# Designing a minibinder for a DUF5675 domain-containing protein

The starting design is a helical minibinder of 94 residues, set against a DUF5675 domain-containing protein from Gammaproteobacteria. All structures and outcomes here are computed predictions, untested by experiment.

Target sequence: MLTLYRKYFPDRTESELTMPDGTKICFLERPDLNNIPFKSCIPEGVYIVDRDYTGQHQFYRLRDVEGRTDIEIHLANYVHQLAGCLAPCMKIVDGVGINSEAAMDILLEWFGDSSWILEITHELD

Starting design: QTKEEIKELVKEEYLFSSVFVEYGLDELKEILVEIYKLVKKDGDIDKEKLKELIEKLEKEIEKIKKSIKKSPKVKKMISYLERILEKLKELLKQ

Backbone model:
Amino acid sequence: MLTLYRKYFPDRTESELTMPDGTKICFLERPDLNNIPFKSCIPEGVYIVDRDYTGQHQFYRLRDVEGRTDIEIHLANYVHQLAGCLAPCMKIVDGVGINSEAAMDILLEWFGDSSWILEITHELD
Amino acid sequence: QTKEEIKELVKEEYLFSSVFVEYGLDELKEILVEIYKLVKKDGDIDKEKLKELIEKLEKEIEKIKKSIKKSPKVKKMISYLERILEKLKELLKQ
């Protein structure tokens, strides 16, 4: 299980994921607007993440997100490209994700076709 | 503390992701998520839910032992699941 640590901003959410080898990747998300579809990031919690082959550009999908459908981890660099999905990136500069493809390749190397467990929180352990 | 040990064990589930996919062990991932949610919650443990999760995990381990060829990876996964089960039973006694 990996833990995604969020930092909330008025216009976006920026998150960090540390891989088991210490490699760090970022995620870009929508701001927290009380789980409003298409506008908000998803609620904090624990999710099962499945490999998703049904979309042409989608790589992973979150299972059973409360009040939402089709919540994916997919390639993106800008918040407006997200409708509540999560975009991996190598870093975030001034709210813009850098090199989403390389960050996705890191996830694919670790998990491939496997399901994995993702905790989303803002609290440090 | 037993709660913390269980949390750290569940975090290791990614080591067995390929085995879970290969043998269609999706119910185990659901059980592990429920265990994590139970032990992360502040306050006293819901002992009824704890007993339920122990029984579910025991049944899944027995199914694996009876129905799946025990490669080295499968044996390591069984040992991992049995460590979690042992800690859950320890928690129930507290």

Two binder helices meet the target. On helix 1, K11 and E13 hydrogen-bond to the backbone of target M1, while Y14, S17 and V21 reach target P20, S115 and S114, respectively. On helix 2, V33 and Y36 cover target strands around V46, and D26, E30 and K40 form salt bridges with target R63 or E119.

## V10Q, K11Q and E13Y

Problem: Imagine a variant differing from the start only by V10Q, K11Q and E13Y. How would its affinity compare?

Solution: Predicted affinity is far lower. All three original residues touch target M1, and K11 also pairs with target D125. The variant has no reliable pose, and no single mutation can be blamed.

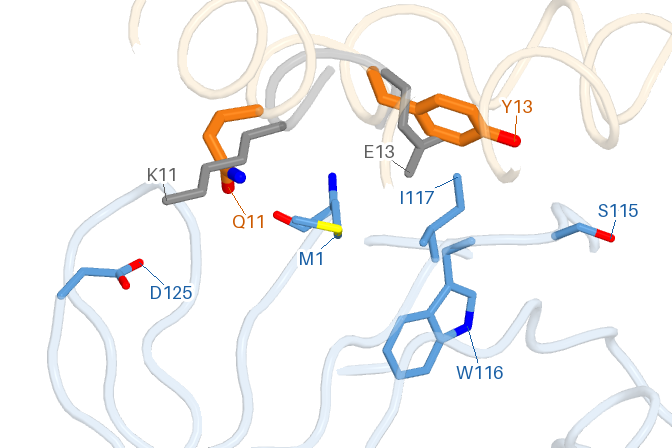
E13Y and K11Q overlaid on the earlier pose near target M1, I117 and D125, with old side chains gray, new ones orange and target residues blue. Only one of the repeated predictions is pictured each time, with dashes for its possible hydrogen bonds; the text counts only contacts that most of the models share.

## E13Q

Problem: Would the binder bind better or worse after E13Q?

Solution: Far worse, the prediction says. E13 hydrogen-bonds to the backbone of target M1 and I117, whereas Q13 yields no dependable pose. Glutamine keeps the shape but loses the charge, so the charge probably matters.

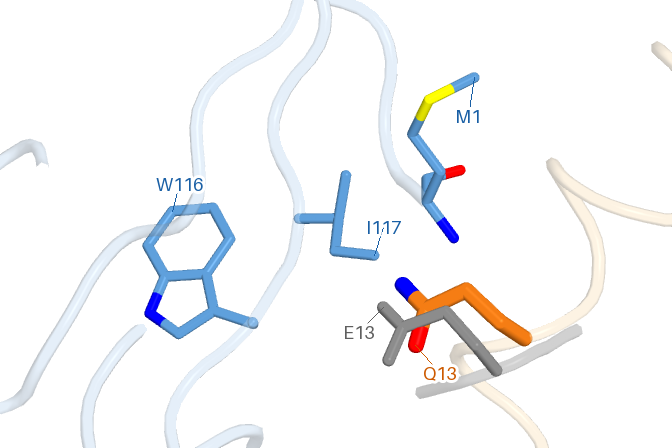
E13Q beside target M1, W116 and I117.

## V21H

Problem: How does V21H look for binding?

Solution: Promising: predicted binding improves. V21 only rests against target S114. Histidine also reaches target D113 and hydrogen-bonds to its backbone, plausibly suiting this polar loop. Although binder D26 loses its salt bridge and K37 loosens, this becomes the best design so far.

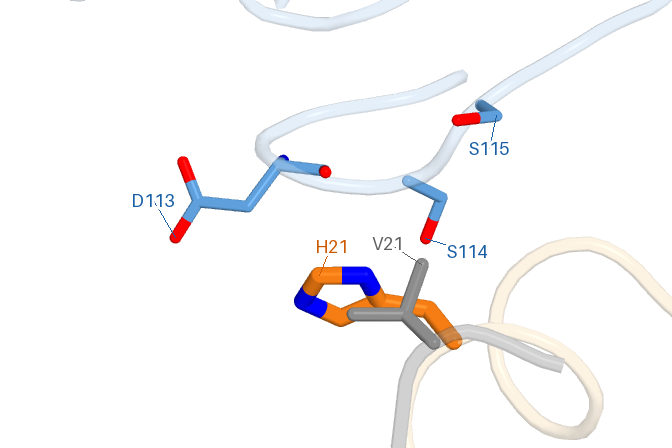
V21H beside target D113, S114 and S115.

## K37W

Problem: With H21 in place, how would affinity compare after K37W?

Solution: It is predicted to fall. K37 grazes target V46, while tryptophan lies against both G45 and V46. The added contact does not explain the loss, and lysine stays.

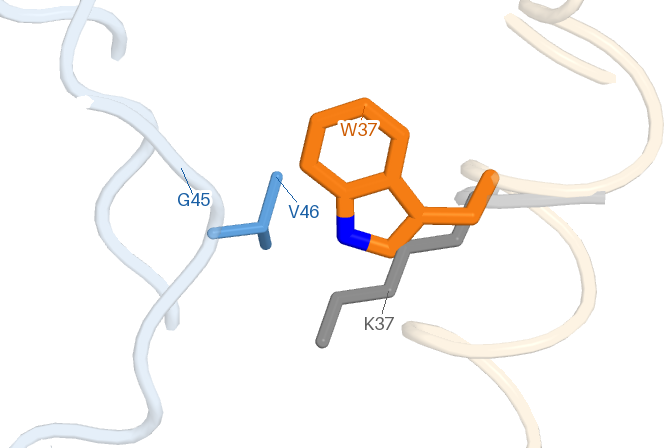
K37W beside target G45 and V46.

## V10L, Y14T and S17W

Problem: Is binding better or worse after V10L, Y14T and S17W?

Solution: Far worse, as modelled. Position 10 still only brushes target M1, and position 14 shifts from target P20 to M1. W17 trades serine's hydrogen bonds to target S114 and S115 for contact with L2, P20, W110 and F111. Binder K11 loses M1, so the bulky ring may displace helix 1, though its effect is not isolated.

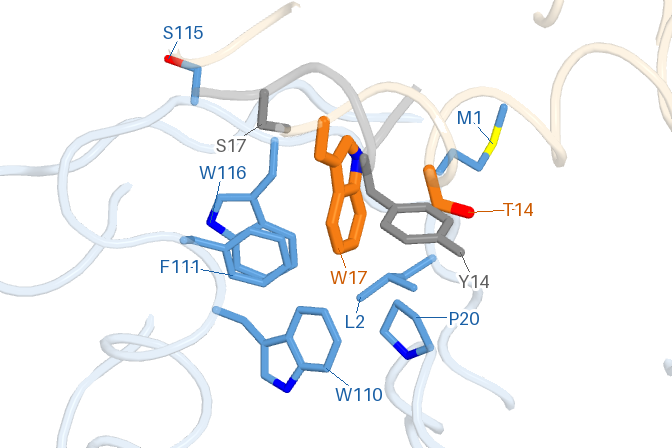
S17W and Y14T near target M1, P20, W110 and F111.

## K11W

Problem: What is the outlook for K11W?

Solution: Poor; computed binding deteriorates. Tryptophan keeps the backbone hydrogen bond to target M1 and adds contact with T3. Losing a positive charge near the target's acidic D125 may be the cost.

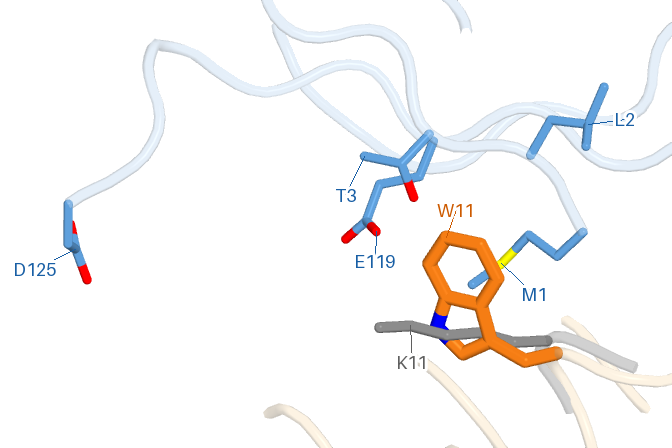
K11W near target M1, T3 and D125.

## E13K

Problem: Suppose only E13K separates a variant from the best design so far. How does affinity compare?

Solution: It is expected to be far lower. Glutamate's contacts with target M1 and I117 give way to an uncertain pose. M1 begins the modelled chain, so its positive amino terminus may attract an acid and repel lysine.

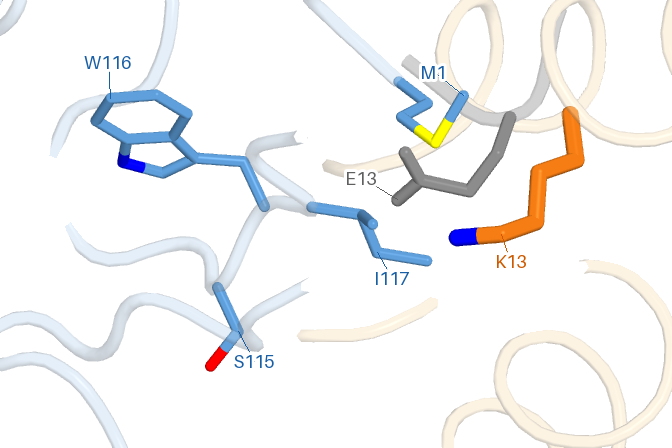
E13K overlaid on the earlier pose near target M1 and I117.

## E13M

Problem: Would the binder hold its target more or less tightly after E13M?

Solution: Far less tightly in the prediction, again without a trustworthy pose. Methionine could in principle lie against target I117, but cannot replace glutamate's charged hydrogen bond to M1.

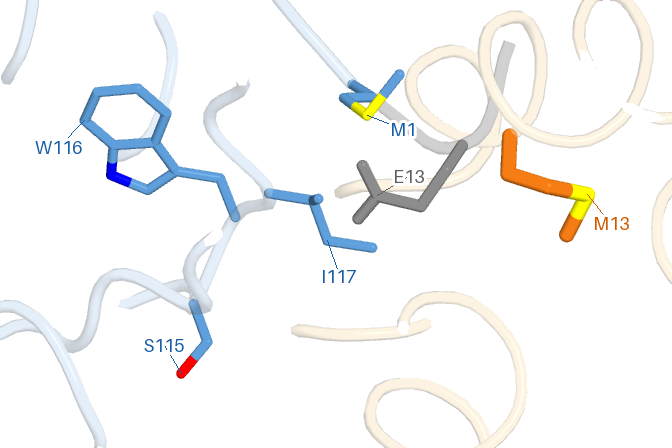
E13M beside target M1, W116 and I117.

## Y14W

Problem: How does Y14W look?

Solution: Unremarkable, with predicted binding about unchanged. Tryptophan keeps tyrosine's contact with target P20 and adds W110. Either large ring seems to suit this nonpolar patch, and Y14 stays.

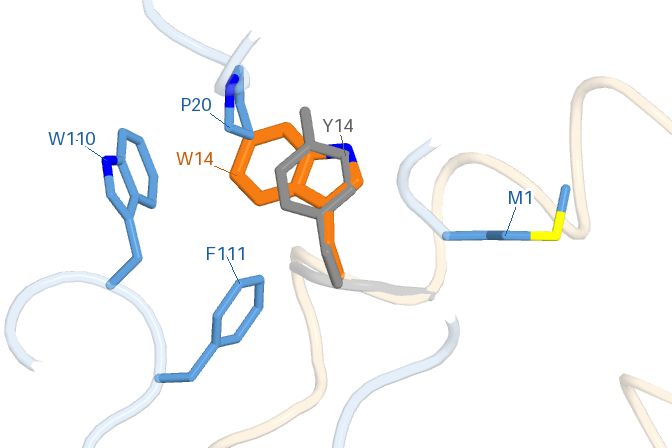
Y14W beside target P20, W110 and F111.

## V10S, Y14D and K29L

Problem: Picture a variant with V10S, Y14D and K29L. Where does its affinity stand?

Solution: Lower, by prediction. S10 and D14 hydrogen-bond to target M1, but binder K11 loses its hold there and position 14 leaves target P20. On helix 2, L29 exchanges target I48 and S115 for I117, and Y36 loses its hydrogen bond to target E119. The new bonds apparently do not repay these losses.

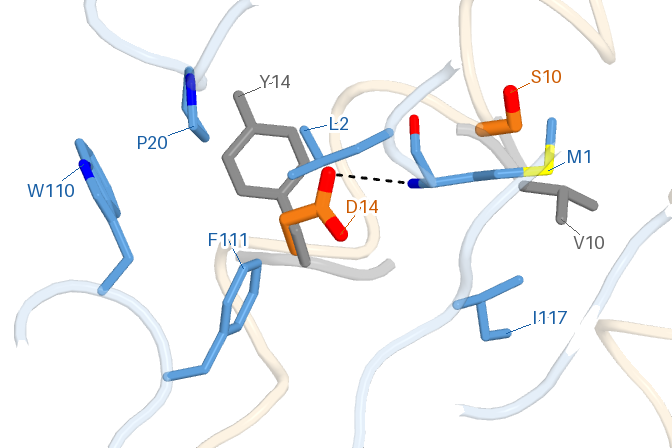
Y14D and V10S near target M1, P20 and W110.

## K29E

Problem: Better or worse binding after K29E?

Solution: Neither; it is predicted to be similar. Glutamate still touches target I48 but gives up lysine's hydrogen bond to S115. Neither that bond nor the positive charge seems essential. The mutation is not kept.

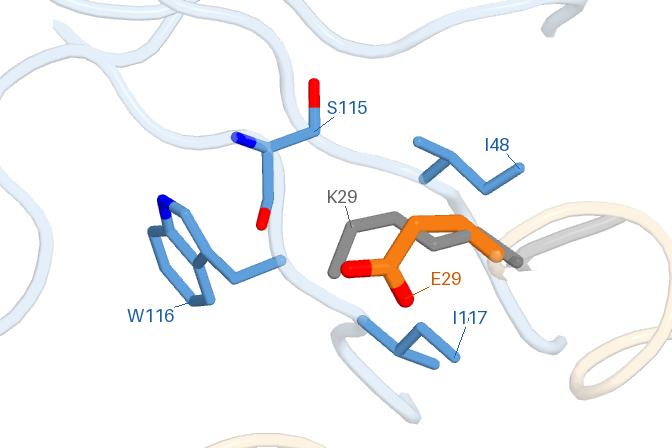
K29E beside target I48 and S115.

## E13S, S17I and H21L

Problem: How do E13S, S17I and H21L look together?

Solution: Very poor; modelled binding deteriorates sharply. S13 still hydrogen-bonds to target M1 but loses I117. I17 swaps hydrogen bonds to target S114 and S115 for contact with F111, and L21 loses target D113. Removing the acid is a likely cause, though not one isolated here.

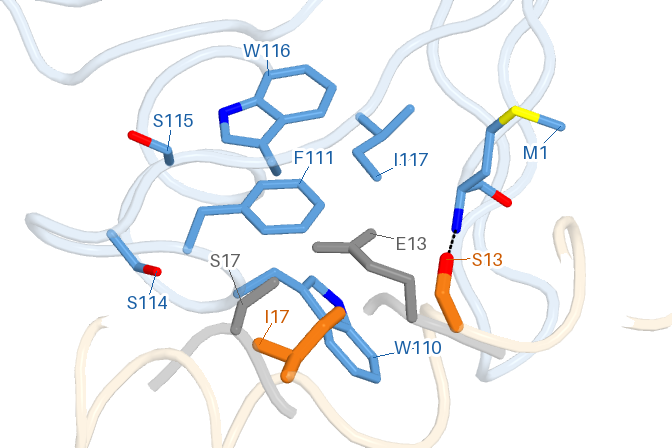
S17I and E13S near target M1, F111, S115 and I117.

## E13D

Problem: How would affinity compare with E13D as the only mutation?

Solution: It is predicted to be higher. Aspartate keeps the charge, the hydrogen bond to target M1 and the contact with I117, while binder K37 settles against target V46. The shorter, less flexible acid may fit more neatly. D13 joins H21 in the best design so far.

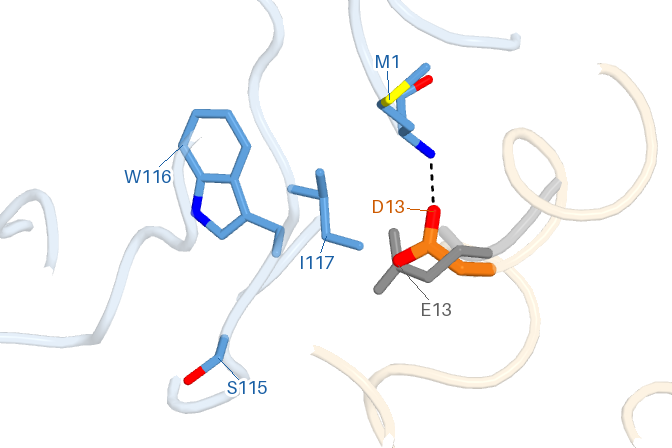
E13D beside target M1 and I117.

## Y14H

Problem: Would Y14H strengthen or weaken binding?

Solution: Weaken it, according to the prediction. Y14 now touches target P20 and W110, but histidine reaches only P20. Binder K11 regains its salt bridge with target D125, yet the smaller, more polar ring probably covers the patch less well.

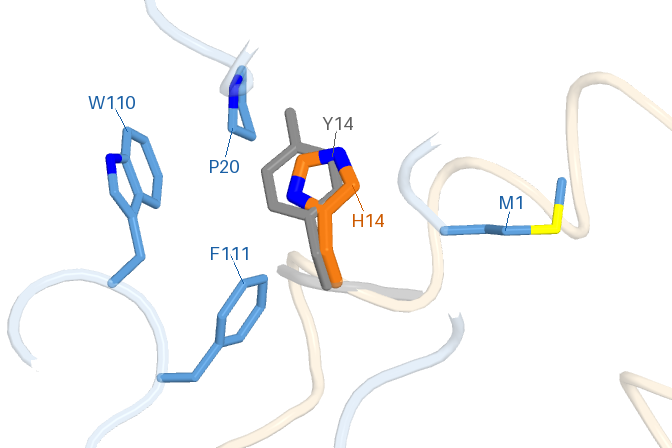
Y14H beside target P20 and W110.

## S17V, L28V and K29M

Problem: What do S17V, L28V and K29M mean for binding?

Solution: A predicted improvement. S17 has only glancing contacts by now, whereas V17 rests on target S114 and W116, with a backbone hydrogen bond to S114. M29 gives up lysine's hydrogen bond but adds target W116 and I117 to I48 and S115. Position 28 makes no lasting target contact either way, and binder D26 pairs with target R63 again. Better nonpolar packing is a plausible reason, though credit belongs to the group. All three mutations are carried forward.

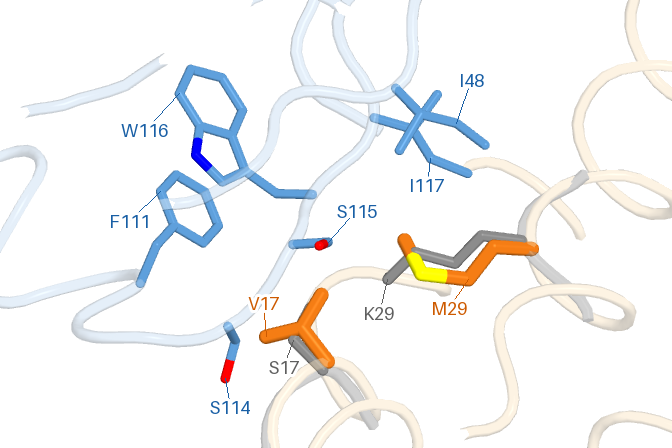
K29M and S17V near target I48, S114, W116 and I117.

## E12D

Problem: Imagine adding only E12D. How does affinity compare?

Solution: Predicted affinity is comparable. Both acids merely skim target M1, and binder M29 slipping off target I48 has no evident cost. E12 stays.

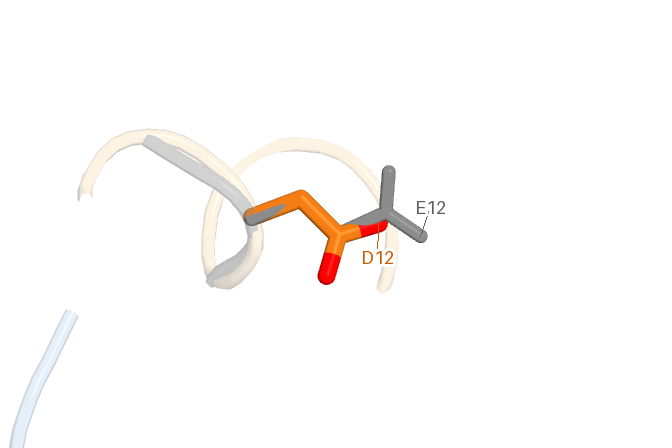
E12D, with no target residue close enough to draw.

## D13I, V17T and K40R

Problem: Is binding better or worse with D13I, V17T and K40R?

Solution: Worse, as computed. I13 touches target M1 and I117 without the hydrogen bond. T17 keeps target W116 but loses S114. R40 keeps its salt bridge to target E119 and gains V46, but both it and binder K11 lose target D125. Any of these losses could contribute.

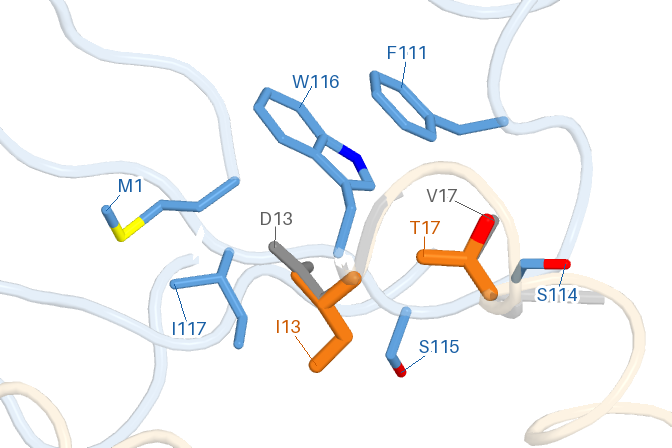
V17T and D13I near target M1, S114, W116 and I117.

## K63N

Problem: How does the binder mutation K63N look?

Solution: Unremarkable; predicted binding is about the same. Neither side chain makes lasting target contact from this spot on helix 3, and K63 stays.

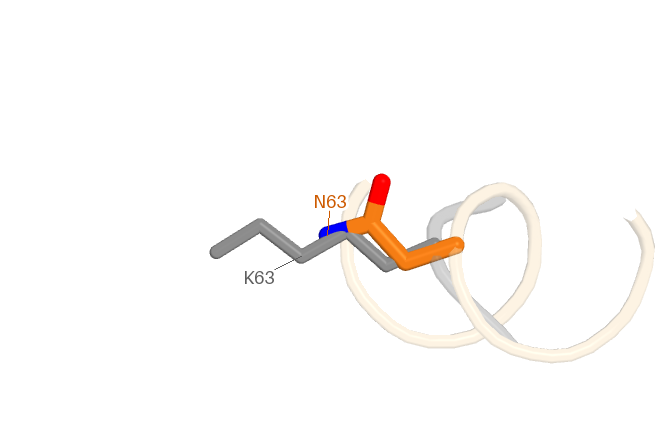
K63N, with no target residue close enough to draw.

## What this target wants

The best design overall carries E13D, S17V, V21H, L28V and K29M. It has a confidently modelled interface and is predicted to bind far better than the start.

Final design: QTKEEIKELVKEDYLFVSVFHEYGLDEVMEILVEIYKLVKKDGDIDKEKLKELIEKLEKEIEKIKKSIKKSPKVKKMISYLERILEKLKELLKQ

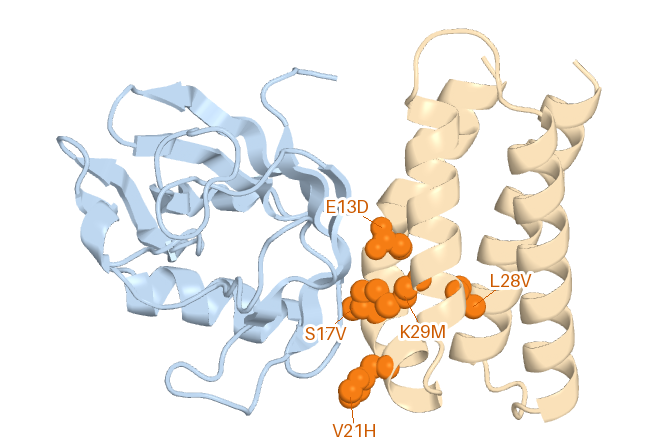
The final complex, with the target pale blue, the binder pale orange and side chains differing from the start as orange spheres.

Above all, the predictions favor an acid at binder position 13, preferably aspartate, hydrogen-bonded to the backbone of target M1. Along helix 1 they also favor lysine at 11 near target M1 and D125, a large aromatic at 14 over target P20 and W110, and histidine at 21 against target D113 and S114. Valine at 17 and methionine at 29, both touching target W116, are favored as part of a group.

On helix 2, binder V33 and Y36 cover the target's strands, while D26 and E30 pair with target R63, and K40 with target E119 and D125. None of these is mutated alone, so their importance is inferred from contacts.

The predictions argue against neutral or positive residues at binder position 13, histidine at 14, and tryptophan at 11 or 37, and less certainly against bulk at 17. Touching more of the target does not by itself improve predicted binding.